Designing a nanobody against a RelE/ParE family toxin

The target is a type II toxin-antitoxin system toxin of the RelE/ParE family, from an Anaerolineae bacterium.

Target sequence: MAGYKVVLSKRASKGLARLSPAARRTAEQVIETYLTTTPLTPIPGKTKRLRGKLAYLMQYDLSYGDRLWYWVDQAEHKVYIEYIGPHP

Starting nanobody: QVQLVESGGGSVQAGGSLRLSCAASGSFSDDYTVGWFRQAPGKEREGVAALLLGFDEPYYADSVKGRFTVSLDNAKNTVYLQMNSLKPEDTALYYCAAIDKPNPRKLSTSGYDYWGQGTQVTVSA

Modelled complex:
């Protein structure tokens, strides 16, 4: 039941494919559940807004130092994922 | 640090088609958003279409949806606007615009840093 459509950048798609199997399953679950349904609701200890020129991005902390960077277009009901992977 | 040059404008009869090109002399990265805008004499510049390059994700104004298509040719560093089923109200000076980040304000002129000089499209009844 999709409230939001999730769109991955080319960079994020490659990053997802490079994750370990366990990390990839976690990222896919976050995409299919949290990002599709309630992407604007902060999750303490999991989500935070980035700083500086990246302040338009939210970070979702995946396991083992991997993260997912995203922004939400409320008007279009879309979530854009710019990056998936370790700390850049 | 891109320069944008539009081409492909011209005169056509209503119902006709044109394809506009926006060639960049610098580099587009996947972070760029490219937009097409238009301005008829005496009117404000309005957004027509936009493309988030890193996502290959297009956006369209309601007035052109279904008739216009924006696309990217990575090899040529060029963005196209295919305009089909043209109407006299599509007559305008068309501008290509760009910014080196995803632009959530897609069709707003204030969201773009770089602008071309424009190419004229004239659609006769």
């Amino acid at each position: 039941m999709a409230g939001y459509k999730v769109v991955l950048s080319k960079r994020a798609s490659k990053g997802l494919a490079r994750l370990s199997p366990a990390a990839r399953r976690t990222a896919e679950q976050v995409i299919e559940t949290y990002l599709t349904t309630t992407p604007l609701t902060p999750i303490p200890g999991k989500t935070k807004r980035l700083r500086g020129k990246l302040a338009y991005l939210m970070q979702y902390d995946l396991s083992y130092g991997d993260r997912l960077w995203y922004w939400v277009d409320q008007a279009e009901h879309k979530v854009y994922i710019e990056y998936i992977g370790p700390h850049p | 640090q891109v320069q944008l040059v539009e081409s492909g404008g011209g005169s056509v009869q209503a119902g006709g088609s044109l394809r506009l090109s926006c060639a960049a002399s610098g580099s587009f990265s996947d972070d760029y958003t490219v937009g097409w805008f238009r301005q008829a004499p005496g009117k404000e510049r309005e957004g027509v279409a936009a493309l988030l390059l890193g996502f290959d994700e297009p956006y369209y104004a309601d007035s052109v949806k279904g008739r216009f298509t924006v696309s990217l040719d990575n090899a040529k560093n060029t963005v196209y606007l295919q305009m089909n089923s043209l109407k006299p109200e599509d007559t305008a000076l068309y501008y290509c615009a760009a910014i080196d980040k995803p632009n959530p304000r897609k069709l707003s002129t204030s969201g773009y840093d770089y602008w071309g000089q424009g190419t004229q499209v004239t659609v006769s009844a």

Nothing here is measured in a lab: all structures are computed, and each outcome is a model's judgment of the interface. Numbering is sequential along each chain rather than by an antibody scheme.

The starting design sits mainly on the target's strands. In its CDR2, Phe55 lies against target Val7, Leu8, Ser9, Tyr80, Ile81 and Glu82, and Leu52 against Trp71 and Tyr80. Binder Gly54 makes a backbone hydrogen bond with target Lys10, Glu57 pairs with Lys78, and Tyr59 rests on Glu76. From CDR1, Asp30 forms a salt bridge with target Lys10. From CDR3, Pro102 meets target Glu82, Pro104 meets Trp71, and Lys106 pairs with Asp73.

Each variant edits the best design so far, called the template, and is compared with it.

1. Per the model, Asp30Pro/Gly54Asp probably leaves recognition of the target intact. Proline in CDR1 gives up the salt bridge to target Lys10. In CDR2, Asp54 keeps the backbone bond to Lys10, packs against Ser9 and Lys10, and hydrogen-bonds to the backbone of Arg11. Loss and gain may cancel, and the template is unchanged.

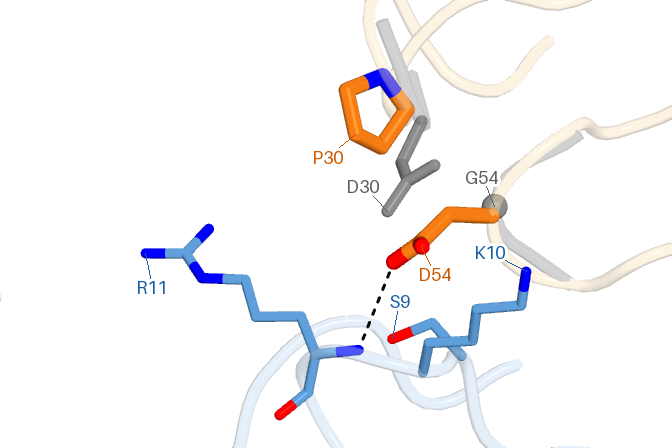
Gly54Asp and Asp30Pro beside target Ser9, Lys10 and Arg11, with old side chains in gray, new ones in orange and target residues in blue. Here and below, any dashes link polar atoms that lie close in one sampled model; the text follows the consensus of the predictions, so the two can differ.

2. For Leu53Thr/Gly54Gln/Phe55Ile, predicted binding to the target is far lower. The model cannot place this variant reliably, so its contacts are unknown. Binder Leu53 only grazes target Lys10 in the template, but Phe55 is extensively packed, and branched isoleucine may be a poor substitute for its flat ring. The edits are dropped.

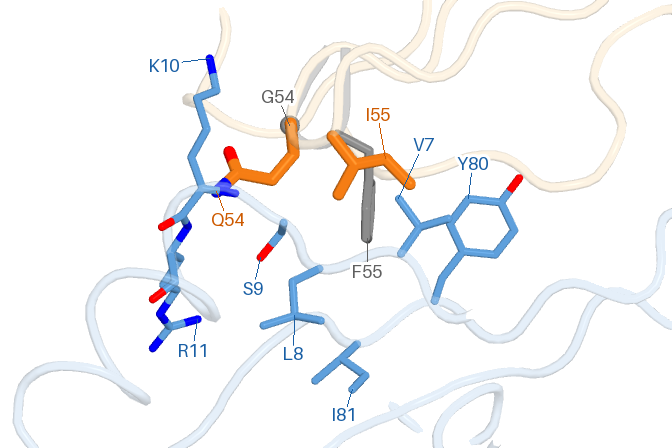
Phe55Ile and Gly54Gln laid onto the template's pose, near target Val7 to Arg11, Tyr80 and Ile81.

3. Modeling suggests that, upon Leu53Gln/Phe55Leu, the binder loses much of its affinity. No dependable pose emerges. Leucine keeps position 55 hydrophobic, so ring shape may matter against the target's strands, although the polar Gln53 could also be responsible. The template stands.

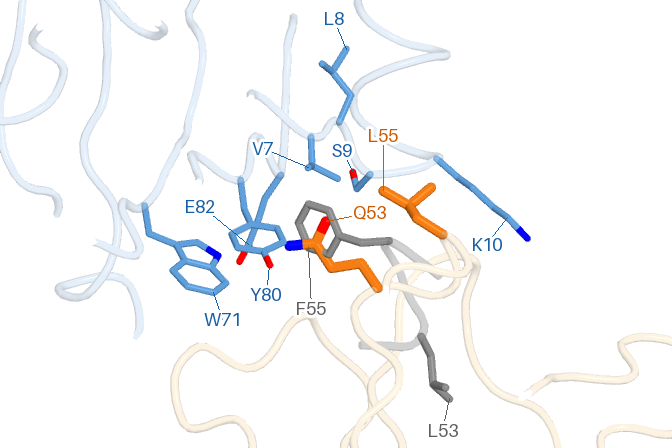
Phe55Leu and Leu53Gln with target Val7 to Lys10, Trp71, Tyr80 and Glu82.

4. The Asp30Thr/Leu52Val/Leu53Gln variant is predicted to bind far less strongly. Its placement is uncertain even with Phe55 retained. Threonine removes the charge that pairs with target Lys10, and valine may be too short to reach Trp71 and Tyr80 as Leu52 does. None of these edits is kept.

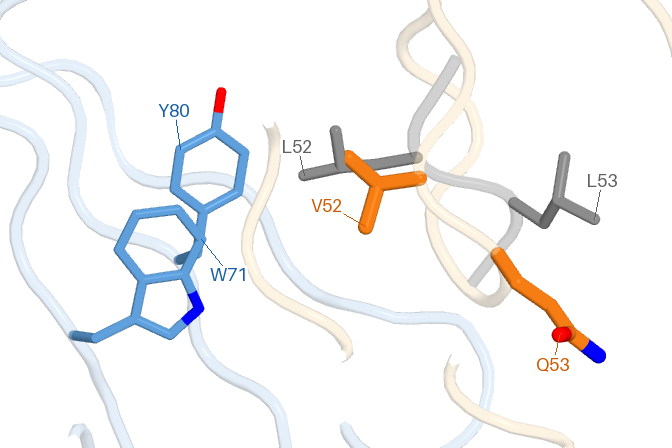
Leu52Val and Leu53Gln with target Trp71 and Tyr80.

5. Introducing Phe55Tyr/Tyr59Trp/Pro104Ala raises the binder's predicted affinity. Tyr55 keeps most of the phenylalanine's packing, and adds hydrogen bonds to target Trp71 and Glu82. Trp59 leaves target Glu76 and just brushes Tyr80, while Ala104 still rests on Trp71. Elsewhere, binder Glu57 gains a hydrogen bond to Tyr80, and Pro102 reaches target Tyr56. A ring with a hydroxyl tip plausibly suits this partly polar site, but the three edits share the credit. This becomes the template.

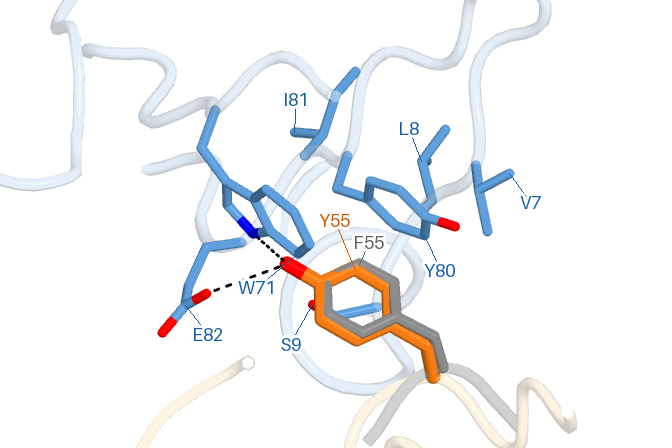
Phe55Tyr among target Val7, Leu8, Ser9, Trp71, Tyr80, Ile81 and Glu82.

6. Predicted binding by the Asp30Glu/Leu52Tyr/Gly54Val variant trails that of the template by a wide margin. Glu30 loses the salt bridge to target Lys10, and Val54 loses the backbone bond to it, as does binder Leu53, which makes one in the template. Tyr52 still meets target Trp71 and Tyr80, but binder Pro102 and Ala104 lose their packing on Glu82 and Trp71, respectively. The added bulk may push CDR2 out of position. The edits are discarded.

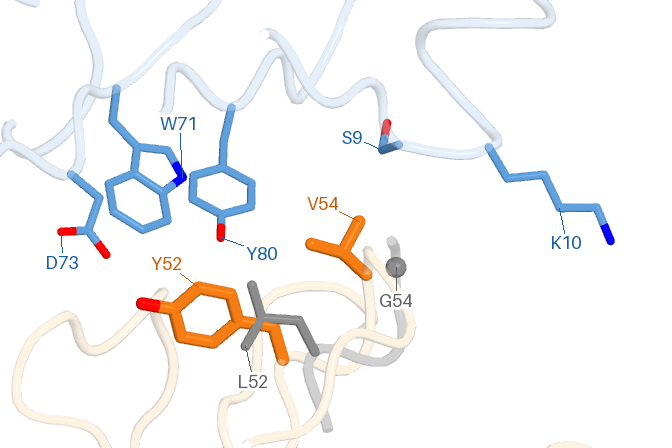
Leu52Tyr and Gly54Val near target Ser9, Lys10, Trp71, Asp73 and Tyr80.

7. Per the model, Leu52Val/Pro102Phe probably impairs recognition severely. No trustworthy complex is obtained. In the template, CDR3's compact Pro102 fits against target Tyr56, Trp71 and Glu82. Phenylalanine could crowd that spot and loosen the loop, while Val52 again shortens a packing side chain. The template is retained.

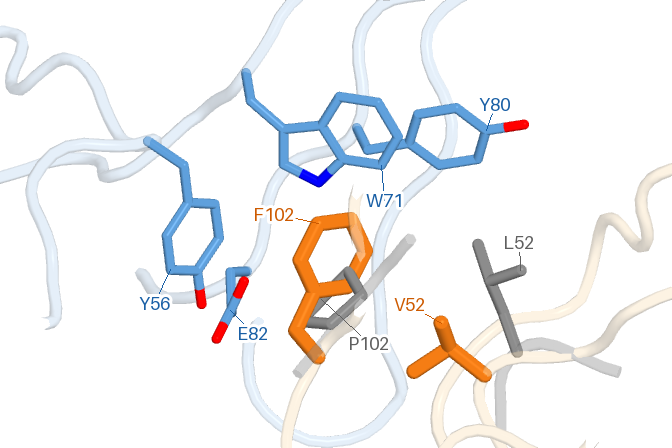
Pro102Phe and Leu52Val with target Tyr56, Trp71, Tyr80 and Glu82.

8. For Leu53Gly/Tyr55Phe/Ala104Arg, computed binding is lower. Phe55 packs well but cannot hydrogen-bond to target Trp71 or Glu82, and Gly53 loses the backbone bond to Lys10. Arg104 lies against target Tyr56 and Trp71, while the Glu57 bond to Tyr80 and Pro102's contact with Tyr56 disappear. This fits a useful role for the Tyr55 hydroxyl without isolating it. The variant is set aside.

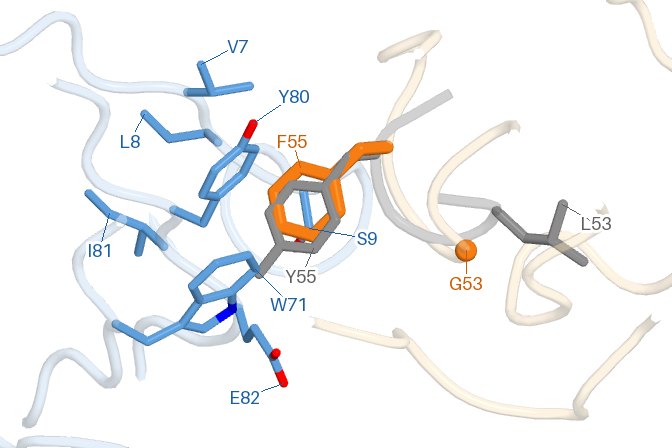
Tyr55Phe and Leu53Gly with target Val7 to Ser9, Trp71 and Tyr80 to Glu82.

9. Modeling suggests that Gly54Thr/Tyr55Asn costs the binder much of its affinity. The pose is unresolved. Asparagine can hydrogen-bond but offers no ring to cover the target's strands, and branched threonine may strain the backbone that meets target Lys10. Neither edit is kept.

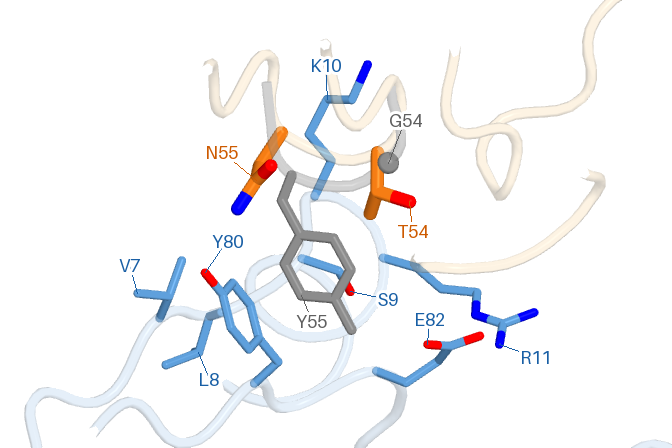
Tyr55Asn and Gly54Thr laid onto the template's pose, near target Val7 to Arg11, Tyr80 and Glu82.

10. The Leu52Val/Gly54Asn/Tyr55Lys variant is expected to bind much less strongly. The model settles on no clear arrangement. Lysine might in principle pair with target Glu82, but it would put a flexible, charged chain where the ring packs against Val7, Leu8 and Ile81. The other two CDR2 edits may add to the loss, and the template stays.

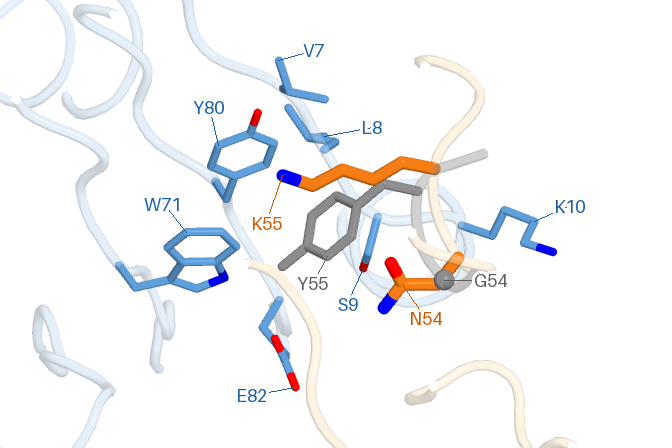
Tyr55Lys and Gly54Asn laid onto the template's pose, near target Val7 to Lys10, Trp71, Tyr80 and Glu82.

11. Introducing Leu52Phe/Leu53Pro/Gly54Lys sharply lowers predicted affinity. Phe52 keeps contact with target Trp71 and Tyr80, and Lys54 gains a salt bridge to Glu82. However, positions 53 and 54 both lose their backbone bonds to target Lys10, and Asp30 loses its salt bridge to it. Binder Tyr55 also leaves Ile81, and Pro102 leaves Glu82. One new charge pair apparently cannot make up for a displaced loop, and the edits are dropped.

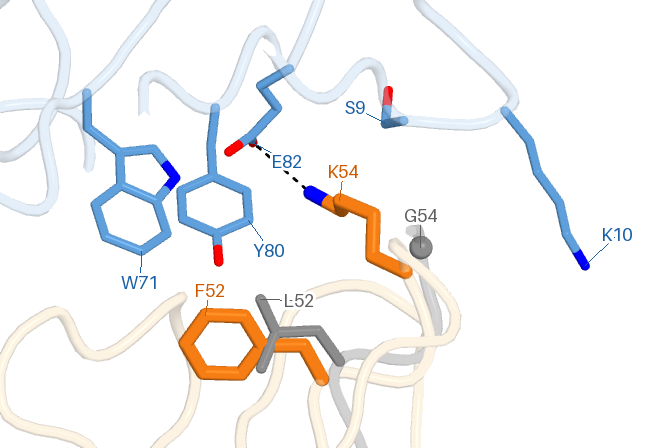
Gly54Lys and Leu52Phe with target Ser9, Lys10, Trp71, Tyr80 and Glu82.

12. Predicted binding by the Asp31Asn/Gly54Ala/Asn103Thr variant surpasses that of the template. In CDR1, Asp31 sits near the like charge of target Glu82, whereas neutral Asn31 hydrogen-bonds to it. Ala54 preserves the backbone bond to target Lys10, and Thr103 in CDR3 newly grazes Trp71. Relieved repulsion is a plausible, though unisolated, explanation. The gain comes despite losing Asp30's salt bridge, Pro102's packing on Glu82 and Ala104's on Trp71. All three edits enter the template.

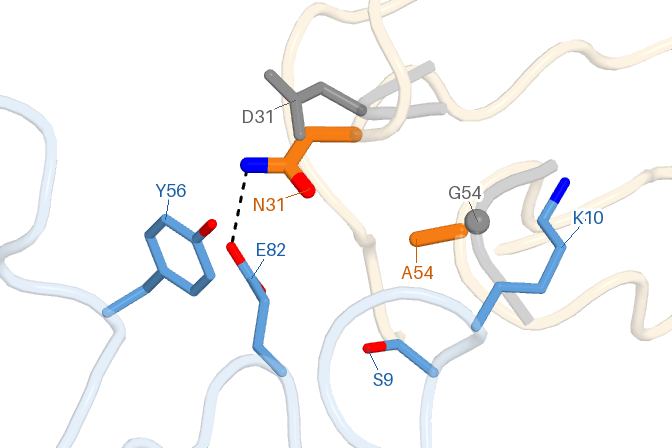
Gly54Ala and Asp31Asn with target Ser9, Lys10, Tyr56 and Glu82.

13. Per the model, Lys106Arg/Gly111Ala probably enhances recognition. Arg106 keeps the salt bridge to target Asp73 and adds a hydrogen bond to Tyr80, as its broad guanidinium group can serve two partners. Position 111, also in CDR3, makes no lasting target contact before or after, so any contribution is likely indirect. Both edits are carried forward.

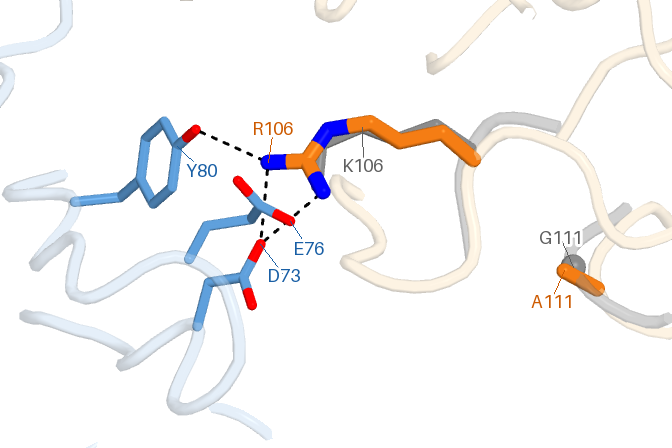
Lys106Arg and Gly111Ala, shown with target Asp73, Glu76 and Tyr80.

14. For Thr103Glu/Arg106Tyr, modeled binding is far lower. Tyr106 hydrogen-bonds to target Asp73 and Tyr80 but cannot form the salt bridge, and Glu103 still only skims Trp71. Binder Ala104 regains Trp71, but Asn31, Glu57 and Lys101 lose, respectively, a bond to Glu82, a bond to Tyr80 and packing on Tyr56. Making CDR3 more negative probably suits this acidic patch poorly. The template is unchanged.

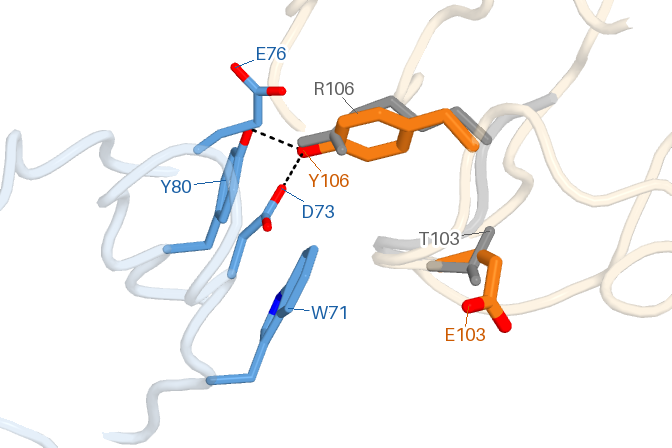
Arg106Tyr and Thr103Glu near target Trp71, Asp73, Glu76 and Tyr80.

15. Modeling suggests that, upon Tyr55Trp/Pro102Asp/Ala104Leu, the binder loses a great deal of affinity. It cannot be positioned with confidence. Tryptophan may be too large for the tyrosine's site, Asp102 replaces a ring packed on target Tyr56 and Trp71 with a charge, and Leu104 adds bulk beside Asp73. The edits are not adopted.

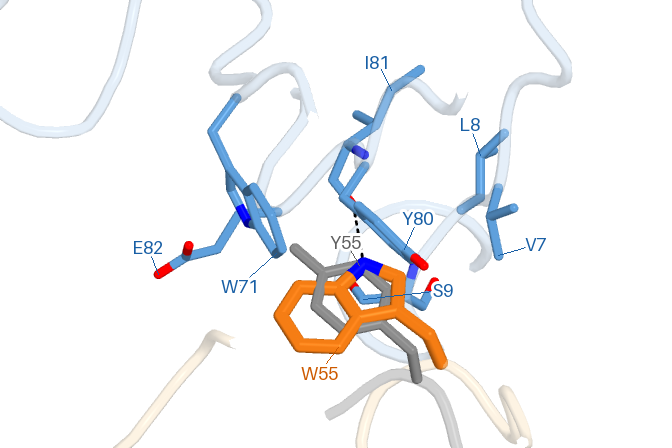
Tyr55Trp with target Val7 to Ser9, Trp71 and Tyr80 to Glu82.

16. The Leu53His/Tyr55Arg/Ala104Val variant is predicted to bind far less strongly. No credible pose is available to explain why. Arginine, like lysine, may fit poorly where the Tyr55 ring packs, and His53 and Val104 alter positions touching target Lys10 and Asp73. The template stands.

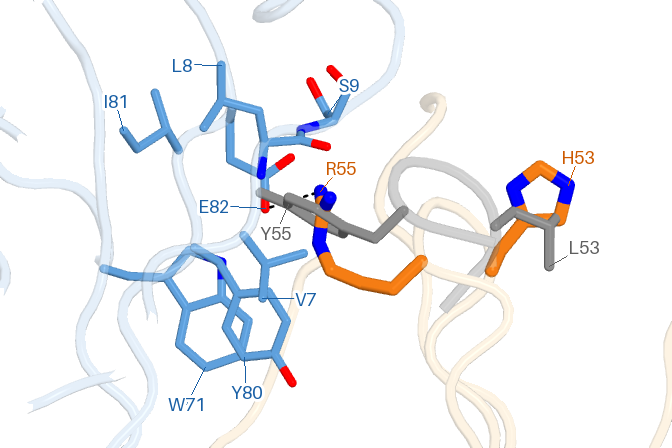
Tyr55Arg and Leu53His with target Val7 to Ser9, Trp71 and Tyr80 to Glu82.

17. Introducing Leu53Pro/Tyr55Leu/Pro102Ala greatly lowers predicted affinity. The binding geometry is indeterminate. Proline may distort the backbone facing target Lys10, Leu55 lacks both ring and hydroxyl, and Ala102 offers less surface to target Tyr56 and Trp71. These edits are discarded.

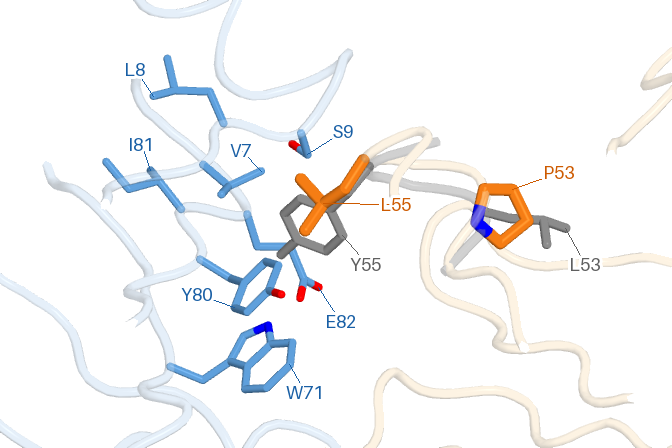
Tyr55Leu and Leu53Pro laid onto the template's pose, near target Val7 to Ser9, Trp71 and Tyr80 to Glu82.

The best design overall is variant 13, carrying Asp31Asn/Gly54Ala/Phe55Tyr/Tyr59Trp/Asn103Thr/Pro104Ala/Lys106Arg/Gly111Ala. It is modeled with confidence and predicted to bind far better than the start.

Final nanobody: QVQLVESGGGSVQAGGSLRLSCAASGSFSDNYTVGWFRQAPGKEREGVAALLLAYDEPWYADSVKGRFTVSLDNAKNTVYLQMNSLKPEDTALYYCAAIDKPTARRLSTSAYDYWGQGTQVTVSA

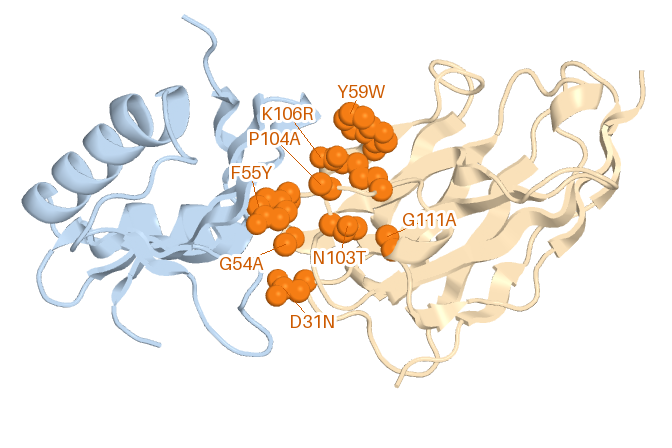
The whole final complex, with the target in pale blue, the binder in pale orange and side chains that differ from the start as orange spheres.

The predictions favor an interface centered on a six-membered aromatic ring at binder position 55, preferably tyrosine, packed against target Val7 to Ser9, Tyr80 and Ile81 and hydrogen-bonded to Trp71. Around it they favor leucine at 52 against Trp71 and Tyr80, and Leu53 with a small residue at 54, preserving the backbone bonds to Lys10. Proline at 102 covers target Tyr56 and Trp71. Among the polar contacts, they favor neutral Asn31 beside target Glu82, Glu57 paired with Lys78, and Arg106 bridging Asp73 and Tyr80. The Asp30 salt bridge appears dispensable.

The predictions disfavor aliphatic, charged, small polar or oversized residues at 55, replacing Leu52, Leu53 or Pro102, and making CDR3 more acidic. They also disfavor long or beta-branched side chains at 54, where aspartate is tolerated in one variant. Because every variant combines edits, these preferences are inferences rather than tests of single positions.